The surface this binder covers is a patchwork of helix, strands and loops, where tyrosines and small nonpolar side chains lie among arginines and lysines. It belongs to a NERD domain-containing protein from a Deltaproteobacteria bacterium, and the binder is a nanobody. All structures and outcomes here are computed, with binding judged from models of the complex and never measured.

The target, possibly one domain of the full protein: MAVRGCGAECAFLESEIVMKQKRPKMHAGDIEIAIAHRYGWRRYFIVPNVHWGLNFWHELDMLVVSPVGWATEIEIKVSASDLKADKKKIHGHRSDRIRQLYFAVPEDLRAKAMELIPERAGLIIVKPDMAPYAYGKTEIVKTPKTNSGARKLNEKELQKLGKLAAMRIWSLKAVVYRQQREKVKLL

The starting nanobody: QVQLQESGGGLVQPGGSLRLSCAASGLIGSIFDMSWYRQAPGKERELVATTQVPPDVTQYADSVKGRFTISRDNAKNTVSLQMNSLKPEDTAVYYCNLEVDVRGRGAEYWGQGTQVTVSS

The two are predicted to dock like this:
């Protein structure tokens, strides 16, 4: 419950919404953040984009690791062509280190995703949340089959994943700092 | 010391019902995953039902879907499994499993097992 009260400002806001009455486009980052919020990044170890030169894993969009070491892969698709292209991946999202597989898509891809995702995969639908500072709304519409052959990540794998996440933080910080310095130079 | 006390097993006729319960004592931290597993003689242990908070997901094995219901009582650190329409194929030792978050560190606890036997 994020919205309270409504006055003249609400009338103005409604007018802007009507003038912009087209469906908000959900980008992959919007979906990532909504899912990370649902799991809770204080409890789960959540690492996006596990493919930056790492050879431990097939490339994956999000890895969610429980406190006891069970890993869930979440594949984010924002178009029907993304879904179709994913079916061609050689690894098929199979690994003895991945206990569960989800696909996550915007609402308008619900039907296509249900048709195209592997039978074993679950499906998360992500919708915009119009409340200020809100993350997107998530709905789990299909739960995955558990990979009985999966094992928990061991301590070394968790440490390596942690080091890679830390390196990415500093790489992103360097990019942000460089962009800020370039803005200051504009005058 | 964390201890899990399982109860509610026993012998029941096909079509009958049982309710398993698992209560944790001495527990520090937050339970985020409560599960029931079962193991029949000569078979591997299998997941029967799980409930996770977060991400607010409840899952069942296909073989028990519609017949079994997992529930949790966070105030009592208790998980239960209501088993209806029991079949001889449900005969197994049932184990509760709790996954706990202690300030970002995970701990996992298993019950000792309770026998469920479904036979005429």
């Amino acid at each position: 419950m994020a919205v309270r009260g409504c006055g003249a400002e609400c009338a103005f806001l409604e007018s802007e919404i009507v003038m912009k009455q087209k469906r908000p486009k959900m980008h992959a980052g919007d979906i990532e953040i909504a899912i990370a919020h649902r799991y809770g990044w204080r409890r789960y170890f959540i690492v996006p984009n596990v493919h930056w030169g790492l050879n431990f894993w097939h490339e994956l969009d999000m890895l969610v690791v429980s406190p006891v070491g069970w890993a869930t892969e979440i594949e984010i698709k924002v178009s029907a062509s993304d879904l179709k292209a994913d079916k061609k991946k050689i690894h098929g999202h199979r690994s003895d280190r991945i206990r569960q597989l989800y696909f996550a898509v915007p609402e308008d891809l619900r039907a296509k995703a249900m048709e195209l995702i592997p039978e074993r995969a679950g499906l998360i639908i992500v919708k915009p949340d119009m409340a200020p500072y809100a993350y997107g709304k998530t709905e789990i519409v299909k739960t995955p089959k558990t990979n009985s052959g999966a094992r928990k990540l061991n301590e070394k794998e968790l440490q390596k994943l942690g080091k890679l996440a830390a390196m990415r933080i500093w790489s992103l910080k360097a990019v942000v700092y460089r962009q800020q310095r370039e803005k200051v130079k504009l005058l | 010391q964390v201890q899990l006390q399982e109860s509610g097993g026993g012998l029941v006729q096909p079509g009958g019902s049982l309710r398993l319960s698992c209560a944790a004592s001495g527990l520090i931290g937050s339970i985020f995953d409560m599960s029931w597993y079962r193991q029949a003689p000569g078979k591997e242990r299998e997941l029967v039902a799980t409930t996770q908070v977060p991400p607010d997901v409840t899952q069942y094995a296909d073989s028990v879907k519609g017949r079994f219901t997992i529930s949790r009582d966070n105030a009592k650190n208790t998980v239960s499994l209501q088993m209806n329409s029991l079949k001889p194929e449900d005969t197994a030792v049932y184990y509760c499993n709790l996954e706990v978050d202690v300030r970002g560190r995970g701990a996992e606890y298993w019950g000792q097992g309770t026998q469920v036997t479904v036979s005429s």

Numbering runs sequentially along each chain, not by an antibody scheme. At the start, the binder's CDR1 rests against target R43, S66 and P67, its CDR2 runs from target R38 to P144, and its CDR3 reaches target V68, W70 and K152. Each candidate makes its swaps in the best design so far.

What happens with P55L + D101F, in the binder's CDR2 and CDR3? The candidate is a better predicted binder, and both swaps are kept. L55 retains proline's backbone hydrogen bond to target R38 and its packing against R38 and Y39, while also reaching Y102 and I140. F101 gives up a salt bridge to target R43 and lies against R43 and P67 instead. Nearby contacts shift too, with binder S30 gaining a hydrogen bond to R43. Broader nonpolar contact probably helps, but neither swap can be credited alone.

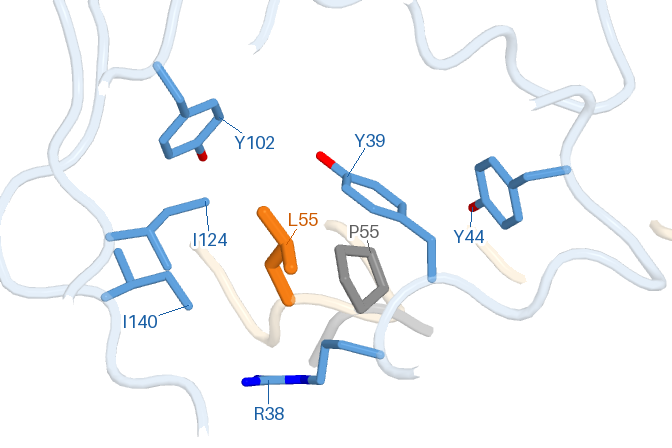
P55L near target R38, Y39, Y102 and I140, with the old side chain gray, the new one orange and target residues blue. Here and below, any dashes link polar atoms that lie close in one sampled model; a bond that most other predictions lack is treated as absent in the text.

How does F32Y + L55G, in CDR1 and CDR2, fare? It is a far poorer predicted binder, with no reliable placement on the target. Binder F32 sat against target Y44, P67 and V68, where an added hydroxyl might be awkward. Glycine removes the side chain that reached Y102 and I140 and may loosen the loop. Either could be responsible.

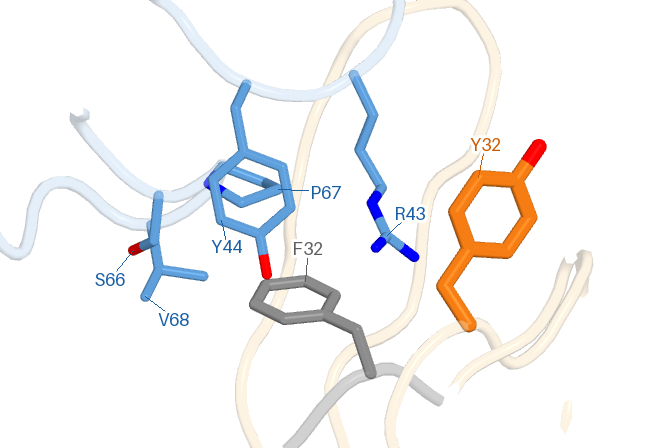
F32Y beside target Y44, P67 and V68.

Does E108Y, in CDR3, make a difference? Yes, it gives a much poorer predicted binder, and the model cannot settle on a complex. Binder E108 formed a salt bridge with target K152. Tyrosine is neutral and bulkier, so either the lost charge or crowding could explain this.

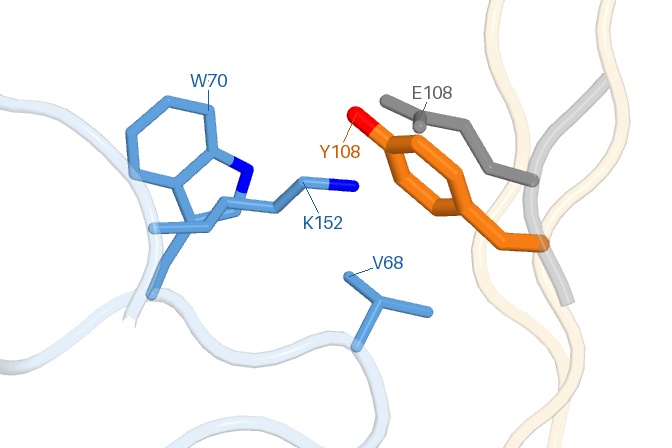
E108Y with target V68, W70 and K152.

And E108N, at the same position? Again the predicted binder is far poorer, with no trustworthy pose. Asparagine is small and polar but cannot form a salt bridge with target K152. Since such different replacements fare alike, the missing negative charge is the likelier cause.

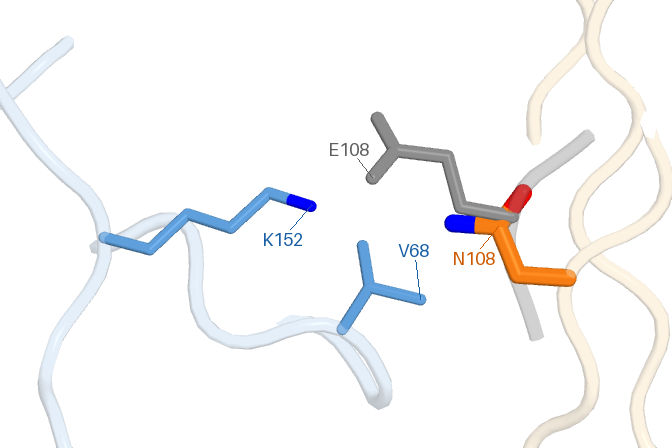
E108N with target V68 and K152.

What comes of L55V, in CDR2? A much poorer predicted binder results, and its position on the target is uncertain. Valine is still nonpolar, but it is shorter and branches close to the backbone. It may fall short of target Y102 and I140 or disturb the turn beside R38. Reach may not be everything, since the starting proline held a pose without those contacts.

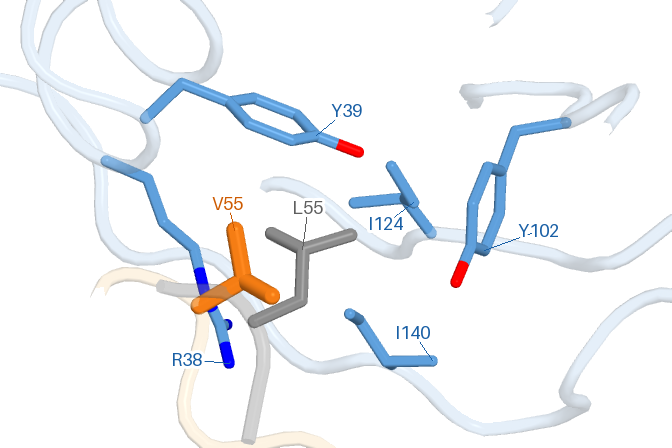
L55V among target R38, Y39, Y102 and I140.

What about P54S, one residue earlier? The candidate is about as good a predicted binder as the best design so far, and is not adopted. Serine keeps the backbone hydrogen bond to target R38 and the packing against Y39 and Y44, and adds a hydrogen bond to Y44. Elsewhere, binder Q59 trades a hydrogen bond to target T146 for packing on T143. An extra hydrogen bond need not bring a net gain.

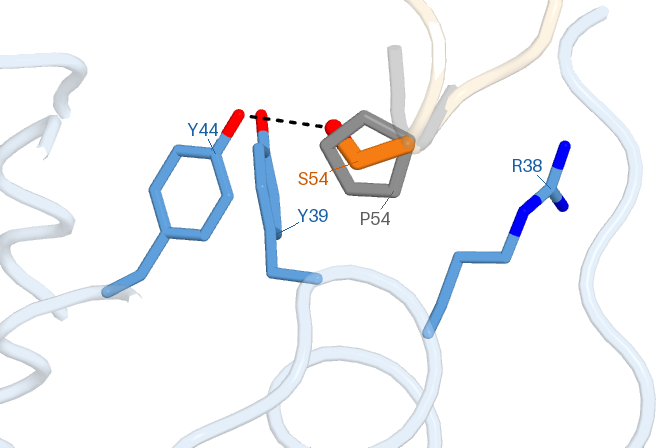
P54S beside target R38, Y39 and Y44.

Where does S30K + E108A, in CDR1 and CDR3, lead? It leads to a far poorer predicted binder that finds no dependable fit. Binder S30 was hydrogen-bonded to target R43, which might repel a lysine, and alanine removes the salt bridge to target K152. The earlier swaps at 108 suggest that this loss could suffice, leaving the effect of S30K unknown.

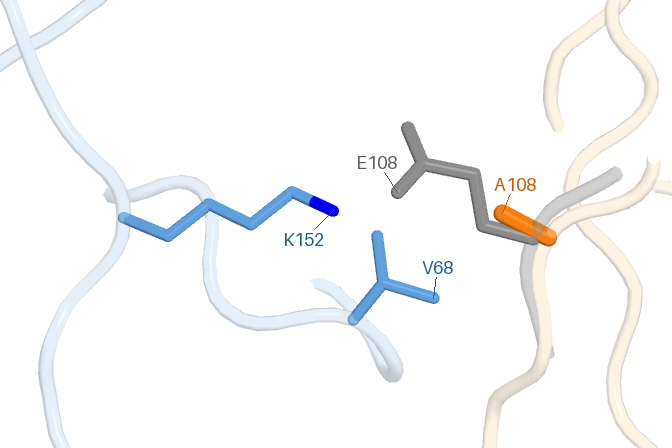
E108A with target V68 and K152.

Does D56N, in CDR2, matter? It is neither a clearly better nor a poorer predicted binder, so D56 stays. Both aspartate and asparagine only graze target R38. An acid near an arginine apparently contributes little when the two hardly meet.

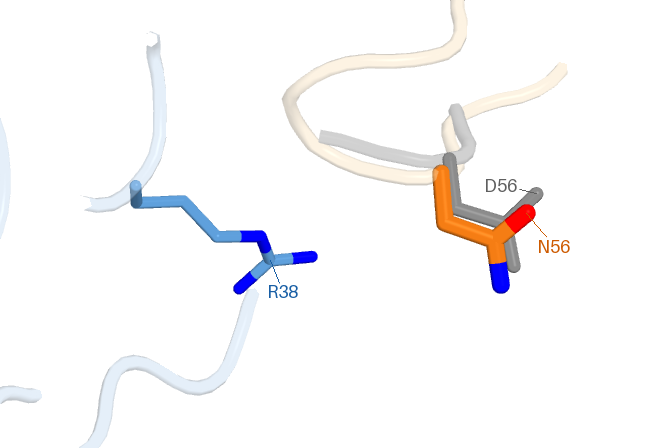
D56N next to target R38.

What does P54V do in the same loop? It makes a better predicted binder and is carried forward. Like proline, valine packs against target Y39 and Y44 and hydrogen-bonds to R38 through its backbone, while binder Q59 loses its hydrogen bond to target T146. These contacts do not explain the gain. Perhaps valine fits the tyrosines more snugly than proline or serine does.

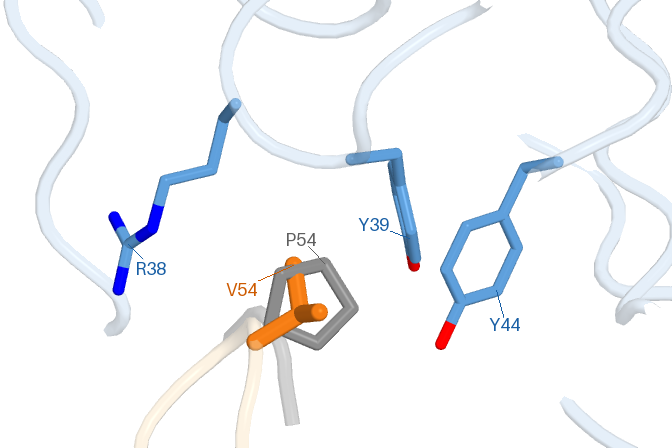
P54V beside target R38, Y39 and Y44.

How about F32A + T58F, in CDR1 and CDR2? This pair yields a better predicted binder, and both swaps stay. A32 still touches target P67 but no longer V68, and F58 only brushes target T143, as threonine did. Meanwhile binder E99 gains a hydrogen bond to target S66, and binder F101 now packs against target Y44. Removing the ring at 32 may let CDR3 settle closer, though the two swaps were not tested separately.

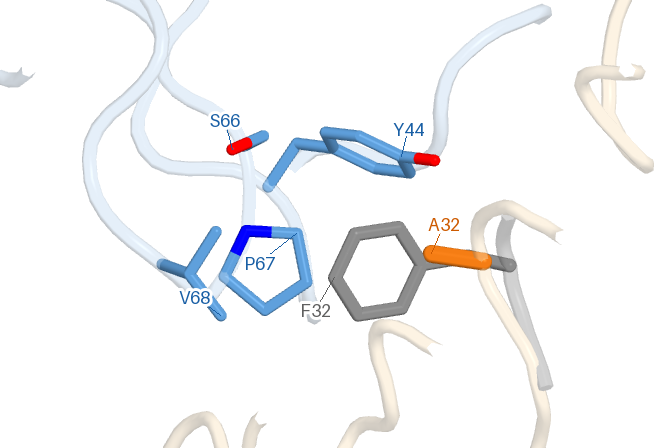
F32A with target Y44, S66, P67 and V68.

What follows from S30D + G106F, in CDR1 and CDR3? The predicted binder is much poorer, and no convincing complex emerges. Aspartate might seem a natural partner for target R43, but it replaces a serine that already bonded to it. Binder G106 only skimmed target P67, and a large ring there could collide with the target or reshape CDR3. The two effects cannot be separated.

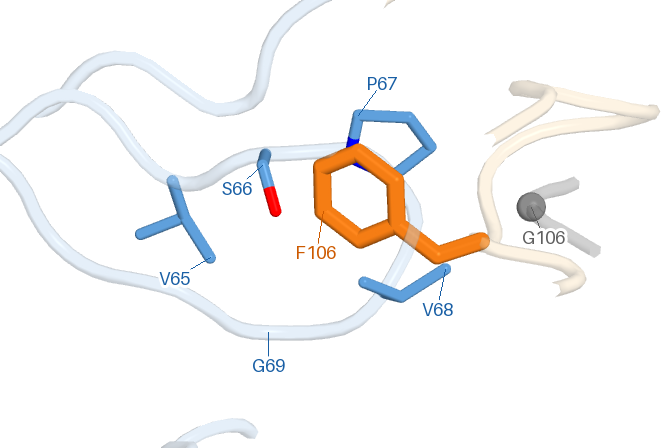
G106F near target S66, P67 and V68, with the variant laid onto the earlier design's pose.

And D33N, in CDR1? The candidate is a better predicted binder and becomes the best design so far. Aspartate scarcely touched target Y44, and asparagine makes no consistent target contact, so direct contacts offer no explanation. Removing the charge may suit the binder's own loops or make this position easier to shield from water.

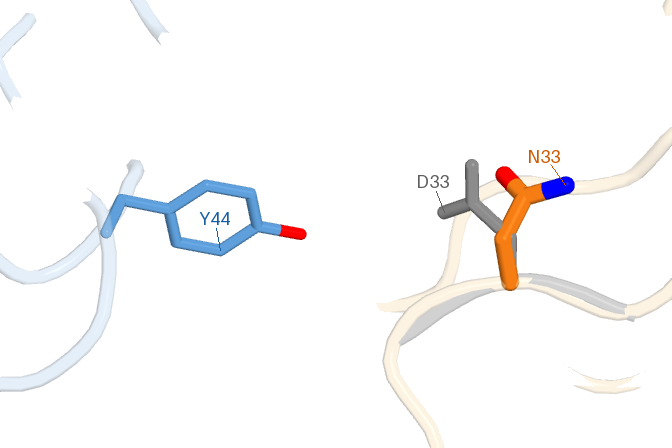
D33N near target Y44.

What is the effect of E99D + F101I, both in CDR3? They produce a far poorer predicted binder without a credible pose. Binder E99 hydrogen-bonded to target S66 and W70 and lay against V68. Aspartate keeps the charge but may be too short to do the same. Isoleucine lacks the flat ring that F101 spread across target R43, Y44 and P67. Either change, or both, may be costly.

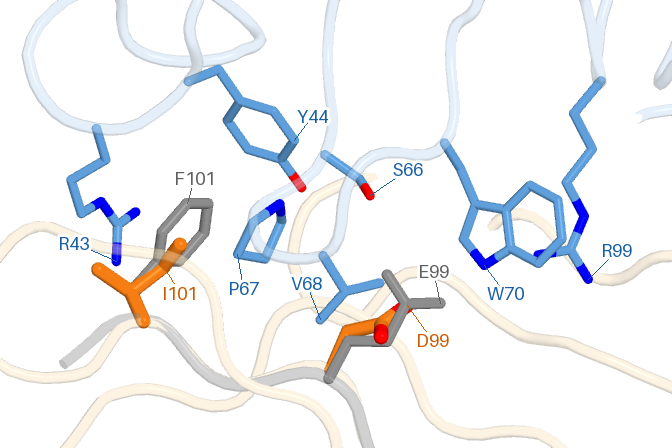
E99D + F101I near target R43, Y44, S66, P67 and W70, with the variant laid onto the earlier design's pose.

How does Q59W + E99M, in CDR2 and CDR3, turn out? It is a much poorer predicted binder, with no clear placement on the target. Binder Q59 hydrogen-bonded to target Q100 and the backbone of P144, a pattern bulky tryptophan is unlikely to reproduce. Methionine has roughly glutamate's length but lacks the oxygens that bonded to target S66 and W70. Lost polar pairing is a plausible cause at either position.

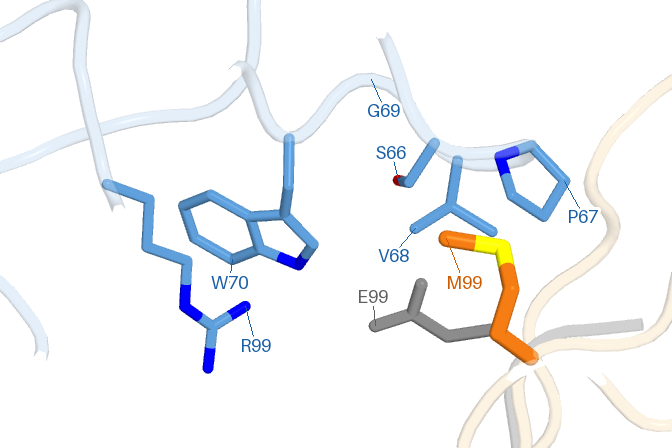
E99M near target S66, V68 and W70, with the variant laid onto the earlier design's pose.

What does L55D bring to CDR2? It brings a far poorer predicted binder that the model cannot place with confidence. Although target R38 is close, binder L55 bonded to it through the backbone, while its side chain lay against Y39, Y102 and I140. A charge probably sits badly in that largely nonpolar patch.

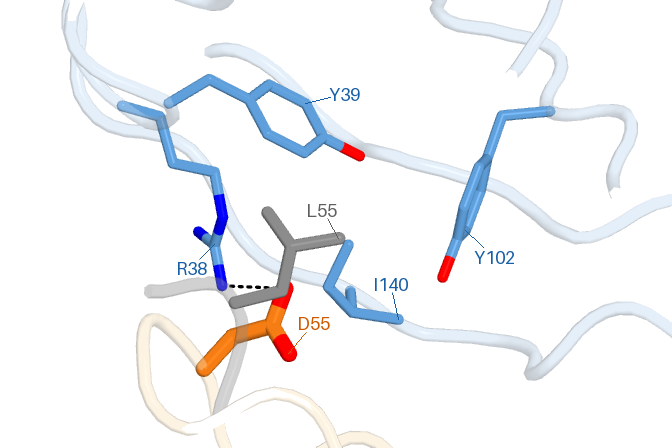
L55D among target R38, Y39, Y102 and I140.

The best design overall carries F32A + D33N + P54V + P55L + T58F + D101F. It is a far better predicted binder than the start, and its interface is modelled with confidence.

Its sequence: QVQLQESGGGLVQPGGSLRLSCAASGLIGSIANMSWYRQAPGKERELVATTQVVLDVFQYADSVKGRFTISRDNAKNTVSLQMNSLKPEDTAVYYCNLEVFVRGRGAEYWGQGTQVTVSS

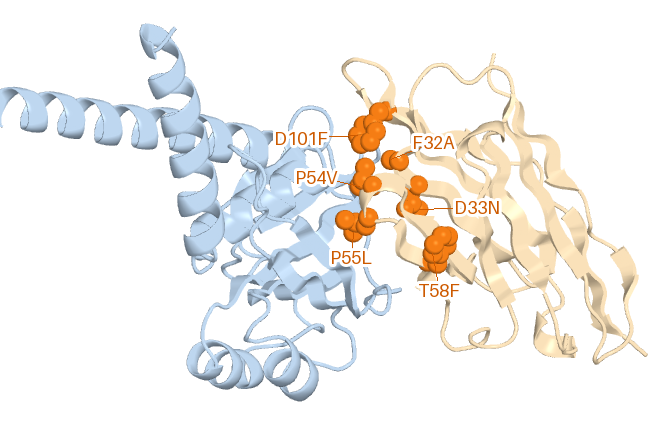
The whole final complex, with the target pale blue, the binder pale orange and side chains that differ from the start as orange spheres.

For this target, the predictions favor nonpolar side chains of the right shape, surrounded by well-matched polar ones. Binder position 55 does best with leucine against target Y39, Y102 and I140, and position 54 with valine against Y39 and Y44, both bonding to R38 through the backbone. Phenylalanine at 101 covers target R43, Y44 and P67, and alanine suffices at 32, though each arrived with another swap. Position 33 favors asparagine over aspartate.

Among the polar positions, the clearest predicted need is glutamate at binder 108, facing target K152. On weaker evidence from paired swaps, the models also favor keeping binder E99 for target S66 and W70, Q59 for Q100 and P144, S30 for R43, and glycine at 106. The framework adds untested contacts, from binder Y37, L47 and D62 to target R99, T146 and K145, respectively. The predictions argue against neutralizing 108, trading leucine 55 for a shorter or charged residue, and assuming that any acid placed near an arginine will help.